# Recognition of the signal recognition particle 19 kDa protein by a helical minibinder

A methionine flanked by serines sits in a loop between a helix and a strand of the target, placing a flexible, nonpolar side chain among polar neighbors. The target is the signal recognition particle 19 kDa protein from the TACK group of archaea, and the binder is an 88-residue miniprotein.

Target sequence: MHRRERKVIYPSYFDSRLSRKDGRRVPRSLAIRGPTLQDLINALKSLSMSFDVERDKGRPSRWYKFEGRVLVHYEGKKEELLKILAEEMVRQRREISGRSGQGN

Starting binder sequence: HHHEEEEEEHVVASGSTLEERMAFLRMLYLRLRRLRRELRRAMREGGGSSPENREEIRYLKLVIKVILNNIRSNERQIREMMEEEEHQ

Computed backbone of the complex, before any changes:
Amino acid sequence: MHRRERKVIYPSYFDSRLSRKDGRRVPRSLAIRGPTLQDLINALKSLSMSFDVERDKGRPSRWYKFEGRVLVHYEGKKEELLKILAEEMVRQRREISGRSGQGN
Amino acid sequence: HHHEEEEEEHVVASGSTLEERMAFLRMLYLRLRRLRRELRRAMREGGGSSPENREEIRYLKLVIKVILNNIRSNERQIREMMEEEEHQ
């Protein structure tokens, strides 16, 4: 009934190395360098979302072959979901950087 | 193929059973209760007094909003699945 509530999300949507023409879907200020499928999964888990993982799927654009994707159950606009995920991925990247300084 | 170990630990997916979705919904309610308790504590003890406290409050409010959305979605899915079993 509500097929539109599954949103297809690719890691490259959040890649600061890409222009929007090349596939970035969020502002560069909310992007991270080289996002992976695992980065996306970790953000979704942290937000307790329902999702499917398709590791052997890529965008129709062939130069991003097999980056993987997720199908996320989200009741709302895809642009809203993208912003939520981007902010969480940025936060998690910052948290990892801060904790990697354990040599003190 | 060295990234295959993380696929279903805390994930409810389209193929999940009714029991798996009910367990996930229970987890969502437990998390919601803890988040609300944490938010009340952060507001009482700090009240937005520091940048760190303000960011904590903002983050807790965001996650609570997302959890509520997830609860509604999962409750609808469970209802649909229970109706299907009733007709079998």
């Amino acid at each position: 009934m509500h097929r539109r509530e599954r949103k297809v999300i690719y890691p490259s949507y959040f890649d600061s190395r890409l222009s929007r023409k090349d596939g970035r879907r969020v502002p560069r200020s909310l992007a991270i360098r080289g996002p992976t499928l695992q980065d996306l999964i970790n953000a979704l888990k942290s937000l307790s979302m329902s999702f499917d993982v398709e590791r052997d799927k890529g965008r129709p654009s062939r130069w991003y072959k097999f980056e993987g994707r997720v199908l996320v159950h989200y009741e709302g606009k895809k642009e809203e979901l993208l912003k939520i995920l981007a902010e969480e991925m940025v936060r998690q990247r910052r948290e990892i950087s801060g904790r990697s300084g354990q040599g003190n | 193929h060295h990234h295959e170990e993380e696929e279903e630990e805390h994930v409810v997916a389209s193929g999940s059973t009714l029991e798996e979705r009910m367990a996930f919904l229970r987890m969502l309610y437990l998390r919601l209760r803890r988040l609300r308790r944490e938010l009340r504590r952060a507001m009482r003890e700090g009240g937005g007094s520091s940048p760190e406290n303000r960011e904590e409050i903002r983050y807790l409010k965001l996650v609570i909003k997302v959890i509520l959305n997830n609860i509604r979605s999962n409750e609808r899915q469970i209802r649909e699945m229970m109706e299907e079993e009733e007709h079998q």

All structures and binding effects described here come from computation, and none has been tested by experiment.

The binder's N-terminal loop runs along the target strand containing Phe51 and Asp52. Its first helix reaches target Ser46 and Ser48, while its second extends past target Arg91, Ile84, Met49 and Glu75. Every mutation is in the binder, and each mutant is made from and compared with the running best, initially the starting design.

## R31Y and R76L

Together, R31Y and R76L are predicted to destabilize the complex severely, and the mutant cannot be placed reliably. Binder Arg31 normally hydrogen-bonds to target Ser48 and the Ser46 backbone, while binder Arg76 forms a salt bridge with target Glu75. Neither replacement retains the guanidinium group, so either could be responsible.

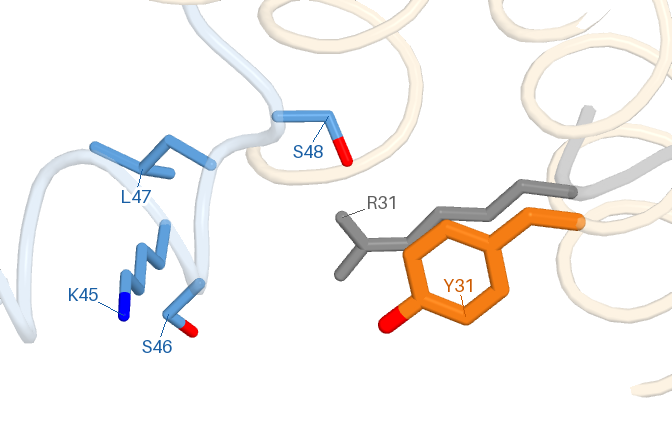
R31Y is overlaid on the earlier pose near target Ser46 and Ser48, with the old side chain gray, the new one orange and target residues blue. Throughout, dashed lines are the polar contacts of just the one model drawn; some don't hold up in repeat predictions, and the text doesn't count them.

## Y59H

Y59H is expected to hurt binding. Histidine still packs against target Arg91, as tyrosine does, from the second helix. Its smaller ring may cover the arginine less well, although the contacts show no clear difference.

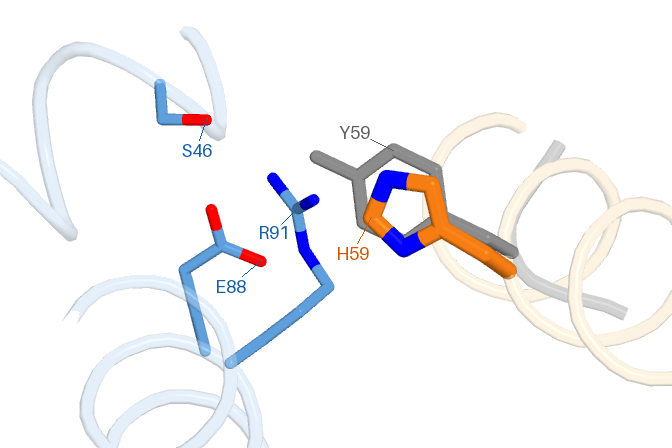
Y59H is shown with target Ser46, Glu88 and Arg91.

## E7S and V66L

The predicted effect of E7S with V66L is strongly negative. Binder position 7 has no lasting contact either way. Leu66 adds target Leu47 and Tyr74 to valine's partners, Met49 and Ile84, but the binder moves, losing hydrogen bonds to the target backbone at Leu47, Phe51 and Glu75. The larger side chain may wedge the surfaces out of register.

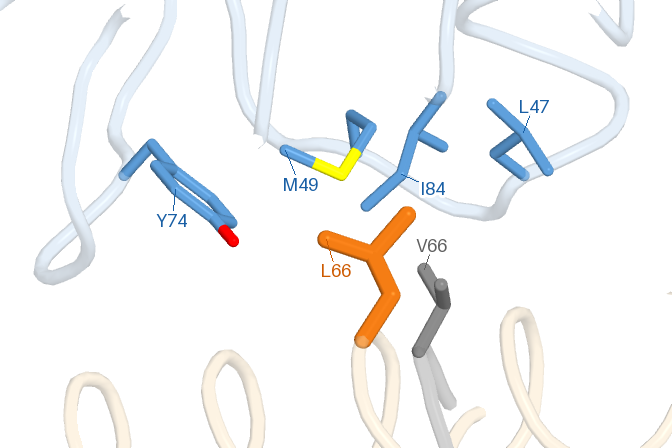
V66L is shown among target Leu47, Met49, Tyr74 and Ile84.

## A13E and N74G

Combining A13E and N74G is predicted to impair binding greatly. Glu13, in the binder loop, gains a salt bridge to target Arg6, while Gly74 gives up asparagine's hydrogen bond to target Ser50. The pose changes, and binder Ser14 loses its hold on target Asp52. The new ion pair apparently fails to repay these losses.

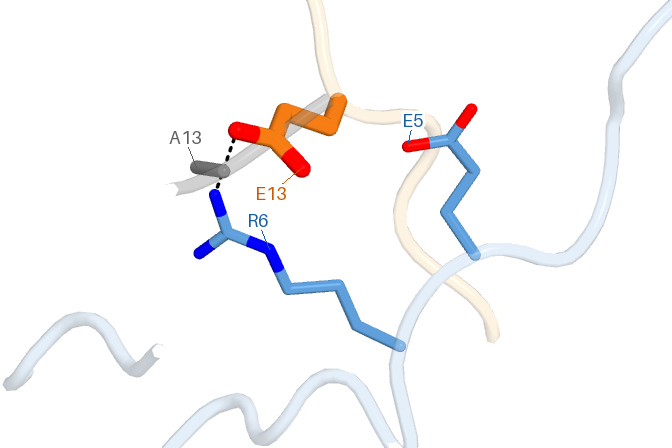
A13E is shown near target Glu5 and Arg6, with the old binder overlaid on the new pose.

## Y59F and N69L

Y59F with N69L is computed to be highly unfavorable, leaving the binding geometry uncertain. Position 59 loses the hydroxyl of the ring that rests on target Arg91. Position 69 loses the amide that packs against target Tyr74 and hydrogen-bonds to the Glu75 backbone. Either loss of polarity could matter.

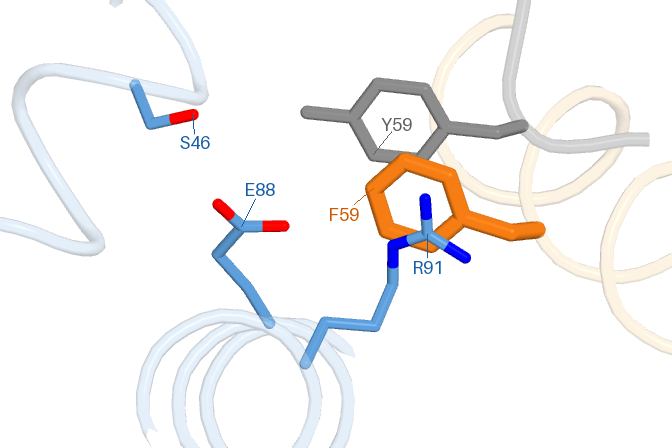
Y59F is shown beside target Glu88 and Arg91.

## V12I and L28Y

V12I and L28Y are expected to hurt considerably, and no dependable pose emerges. Binder Val12 pairs with target Phe51 through the backbone, which isoleucine could also do, and Leu28 in the first helix only grazes target Ser48. These contacts do not explain the result.

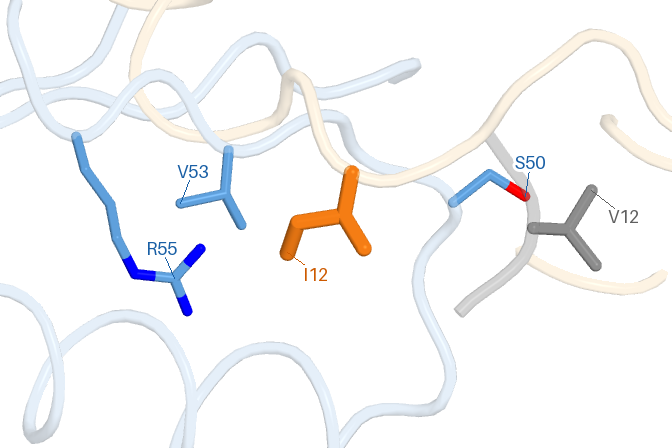
V12I is overlaid on the earlier pose near target Ser50, Val53 and Arg55.

## Y59I and V63A

A large destabilization is predicted for Y59I with V63A, whose position on the target is unresolved. The mutations remove the ring lying against target Arg91 and trim a side chain that brushes target Leu47. Together they may leave the second helix poorly supported.

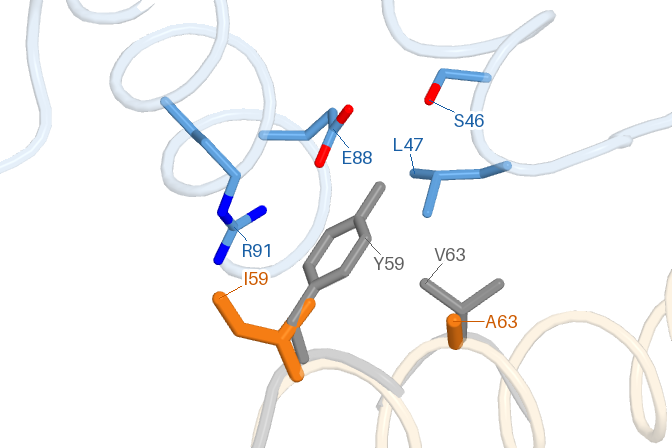
Y59I and V63A are overlaid on the earlier pose near target Leu47, Glu88 and Arg91.

## E4D and N69Y

For E4D with N69Y, the predicted effect is sharply negative, with no trustworthy model of the complex. Binder Glu4 has no persistent target contact, so suspicion falls on position 69. Tyrosine may be too long to reproduce asparagine's hydrogen bond to the target Glu75 backbone.

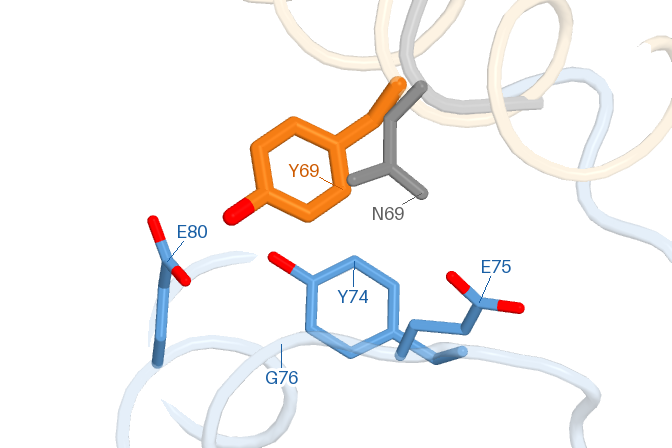
N69Y is shown beside target Tyr74 and Glu75.

## E4R and E80A

E4R and E80A are predicted to leave binding essentially unchanged, and are not retained. Neither binder position holds a steady target contact before or after, which probably explains the tolerance for reversing one charge and removing another.

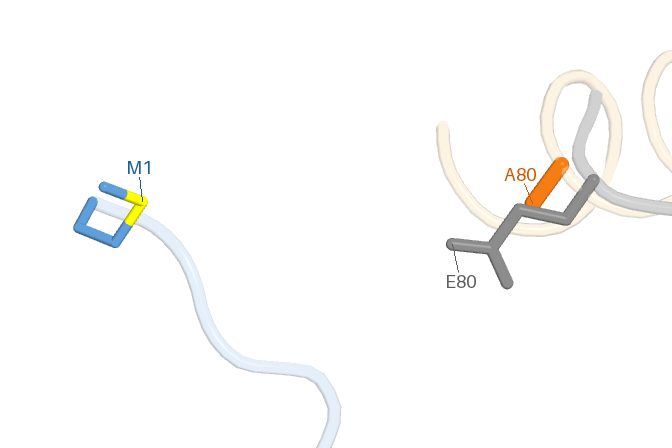
E80A is shown near target Met1.

## V12L and S14G

The pair V12L and S14G is predicted to destabilize the complex substantially. Binder Ser14 hydrogen-bonds to target Asp52 through both backbone and side chain, whereas glycine makes no stable contact. Leu12 loses the backbone pairing with target Phe51, and in the shifted pose binder Ala13 bonds to target Ser50. Glycine's flexibility may let the loop slip, though its effect is not isolated.

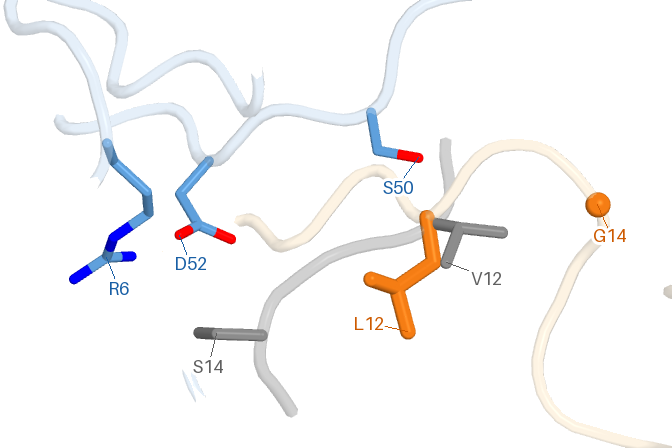
V12L and S14G are shown with target Arg6, Ser50 and Asp52.

## E7D and I67L

E7D with I67L is computed to be unfavorable. Binder position 7 remains unengaged, and Leu67 loses isoleucine's light touch on target Leu47 and Ser48. Side-chain branching may matter here, but the evidence is thin.

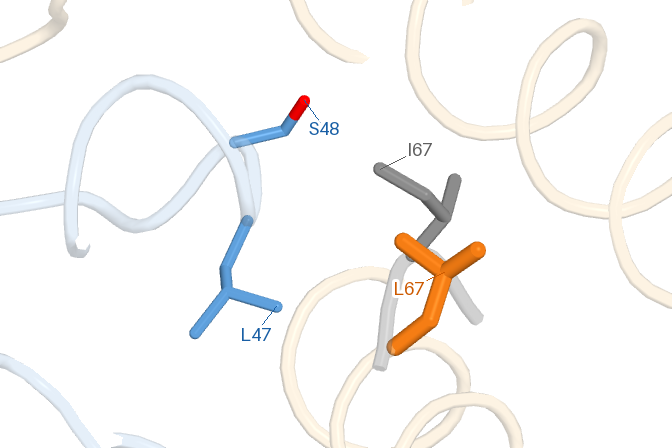
I67L is shown near target Leu47 and Ser48.

## N69H

On its own, N69H is predicted to impair binding severely, and no pose is convincing. Histidine can donate a hydrogen bond, but in this design its ring may not readily take asparagine's place against target Tyr74 and the Glu75 backbone.

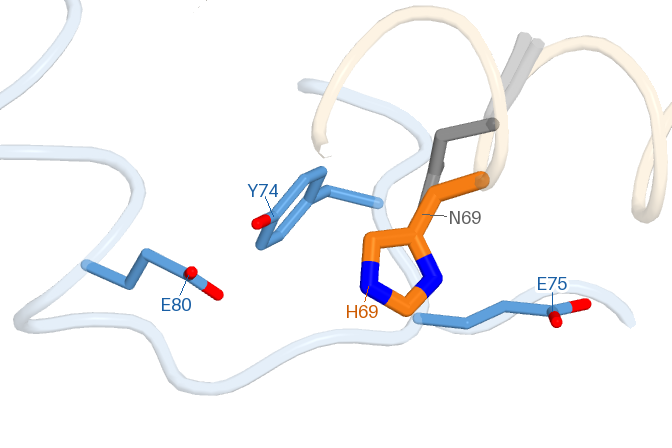
N69H is shown with target Tyr74, Glu75 and Glu80.

## L62F

L62F is predicted to stabilize the complex and enters the running best. Where leucine in the second helix merely skims target Glu87, phenylalanine packs against both Ile84 and Glu87. Binder Tyr59 gains a hydrogen bond to target Arg91, and binder Val66 exchanges target Met49 for Leu47. The broad ring probably fills spare room against the target helix, covering nonpolar carbon on both its partners.

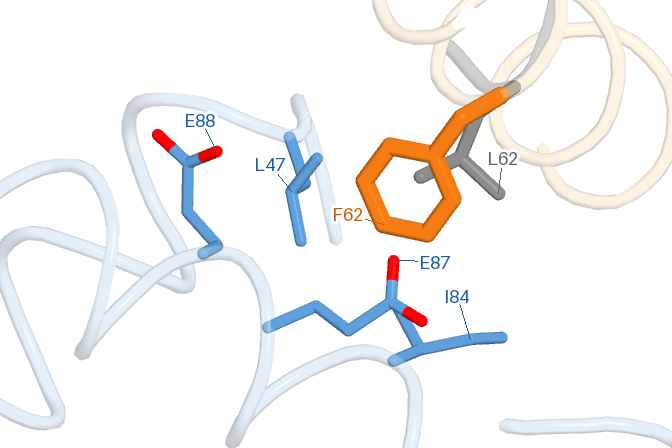
L62F is shown among target Leu47, Ile84, Glu87 and Glu88.

## V12L and N69H

With Phe62 present, V12L and N69H together are expected to help, and both are carried forward. Binder Asn69 has only marginal contact in this background, whereas histidine packs on target Tyr74 and restores the hydrogen bond to the Glu75 backbone. Leu12 loses valine's contacts with target Ser50 and Phe51, and binder Val11 and Phe24 lose packing on target Lys45 and Ser48, respectively.

Both mutations appeared earlier in mutants with poor predictions. Phe62 may reseat the helix so that histidine fits, but a contribution from Leu12 cannot be excluded.

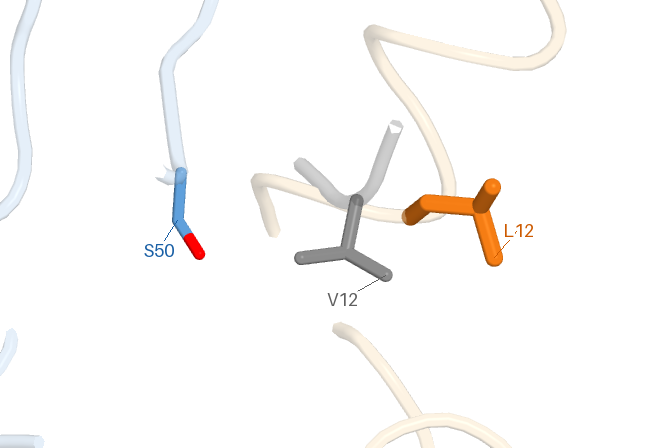
V12L is shown near target Ser50.

## G15I and I67V

The predicted effect of G15I with I67V is markedly negative. Ile15 finds no steady partner, and Val67 keeps a faint contact with target Leu47 but none with Ser48. The binder shifts, and its Ser14 loses the backbone hydrogen bond to target Asp52. Replacing the adjacent glycine may restrict the loop's shape, although Val67 could share responsibility.

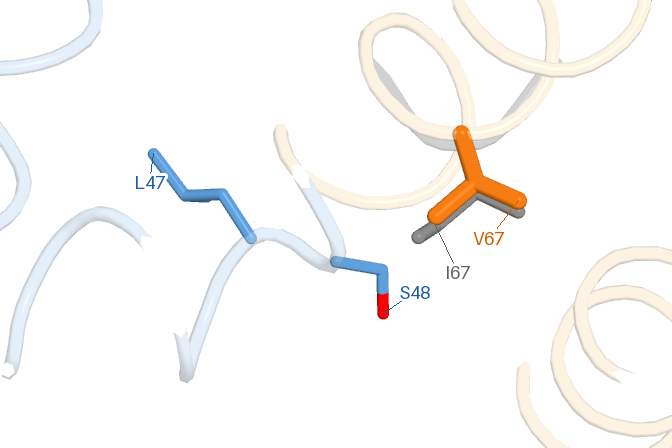
I67V is shown near target Leu47 and Ser48.

## A13S and E80Y

A13S with E80Y is computed to be about neutral and is not kept. Both binder positions touch the target only lightly, Ser13 at Phe51 and Asp52, and Tyr80 at Met1 instead of His2. Binder Val11 and Phe24 recover their packing, and binder Ser73 hydrogen-bonds to target His73, without evident benefit.

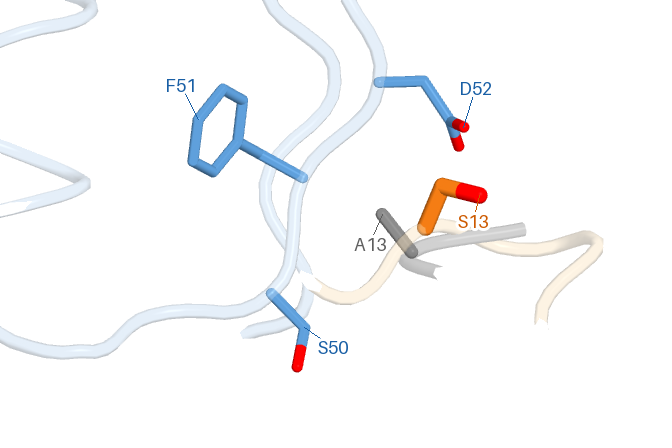
A13S is shown beside target Ser50, Phe51 and Asp52.

## R31N

R31N is predicted to destabilize the complex profoundly, leaving its arrangement in doubt. Asparagine is polar but probably too short to reach from the first helix to target Ser48 and the Ser46 backbone. Arginine's charge may also suit carbonyls exposed at the end of the target helix. This single mutation shows that position 31 matters in its own right.

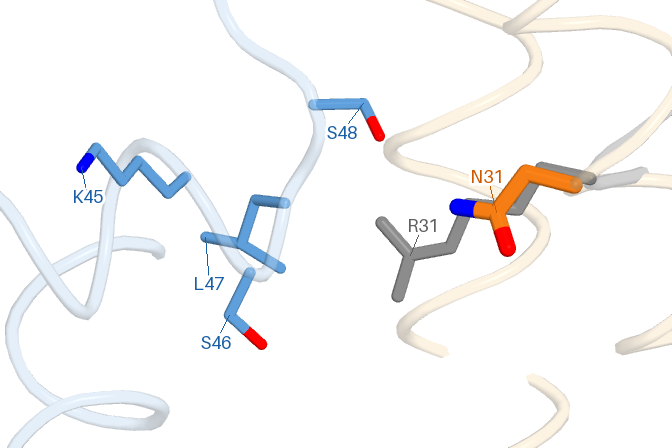
R31N is overlaid on the earlier pose near target Ser46 and Ser48.

## E6D and F24Q

Together, E6D and F24Q are expected to hurt greatly, and the mutant has no well-defined placement. Binder Glu6 only brushes target Arg55, and binder Phe24 lies lightly over target Ser48, Met49 and Ser50. Such modest contacts explain little, though the ring might also support the binder's own fold.

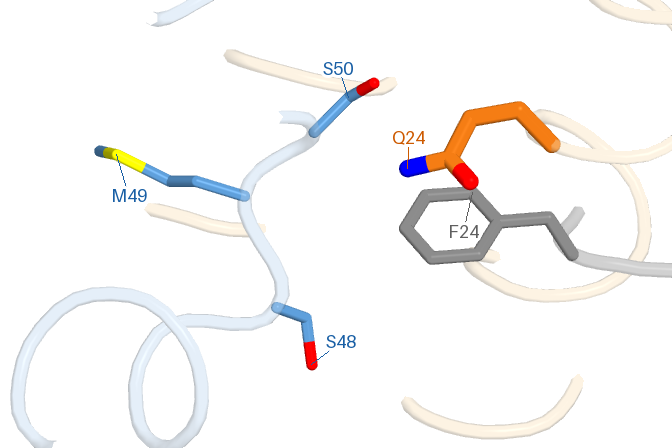
F24Q is shown with target Ser48, Met49 and Ser50.

## E7L and A13T

E7L with A13T is predicted to improve binding, and both join the running best. In the binder loop, Leu7 makes a slight new contact with target Lys45, while Thr13 stays lightly against target Phe51 and Asp52. The contacts gained by binder Val11, Phe24 and Ser73 also appeared in the neutral A13S and E80Y mutant, so they cannot by themselves explain the improvement. Threonine's preference for an extended backbone may help, but neither mutation is tested alone.

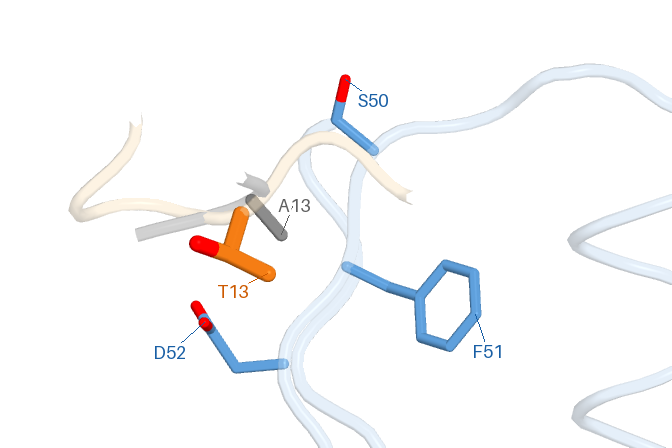
A13T is shown beside target Ser50, Phe51 and Asp52.

## The resulting complex

The overall best design carries E7L, V12L, A13T, L62F and N69H. It is predicted to bind far better than the starting design, with a confidently modeled interface in which binder Leu12 packs on target Ser50 and pairs with the Phe51 backbone.

Final binder sequence: HHHEEELEEHVLTSGSTLEERMAFLRMLYLRLRRLRRELRRAMREGGGSSPENREEIRYLKFVIKVILHNIRSNERQIREMMEEEEHQ

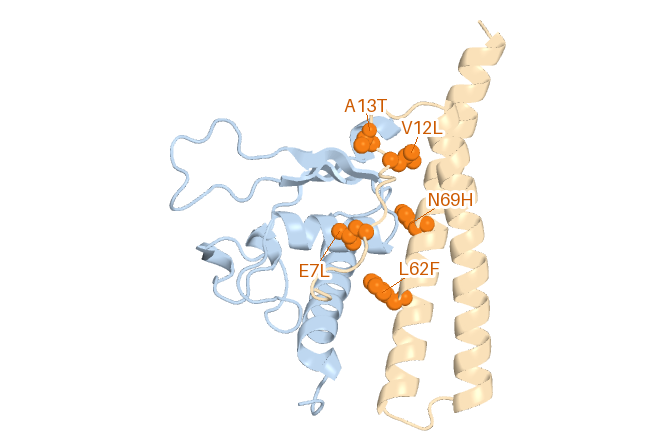
The final complex shows the target in pale blue and the binder in pale orange, with side chains that differ from the start as orange spheres.

## What the target asks of a binder

The predictions favor a nonpolar center bordered by well-placed hydrogen bonds. Target Leu47, Ile84 and Glu87 suit an aromatic ring at binder position 62, beside a compact valine at 66. Position 31 calls for arginine's long reach to target Ser46 and Ser48, and position 59 favors tyrosine against target Glu88 and Arg91. Position 69 suits a donor for the target Glu75 backbone, with histidine favored only in the company of Phe62 and Leu12.

The favored loop keeps binder residue 12 paired with target Phe51 and binder Ser14 bonded to target Asp52, with Leu7 and Thr13 nearby. In the final model, binder Asn70 also bonds to the backbone of target Leu47 and Ser48, while binder Glu55 and Arg76 form salt bridges with target Arg94 and Glu75, respectively. Binder positions 4 and 80 appear tolerant.

The predictions argue against shortening Arg31 or replacing Tyr59. Less certainly, because the evidence comes from paired mutations, they discourage enlarging Val66 or altering Ser14, Gly15, Phe24, Ile67 or Asn74 of the binder. They also disfavor new contacts that come at the price of established backbone hydrogen bonds.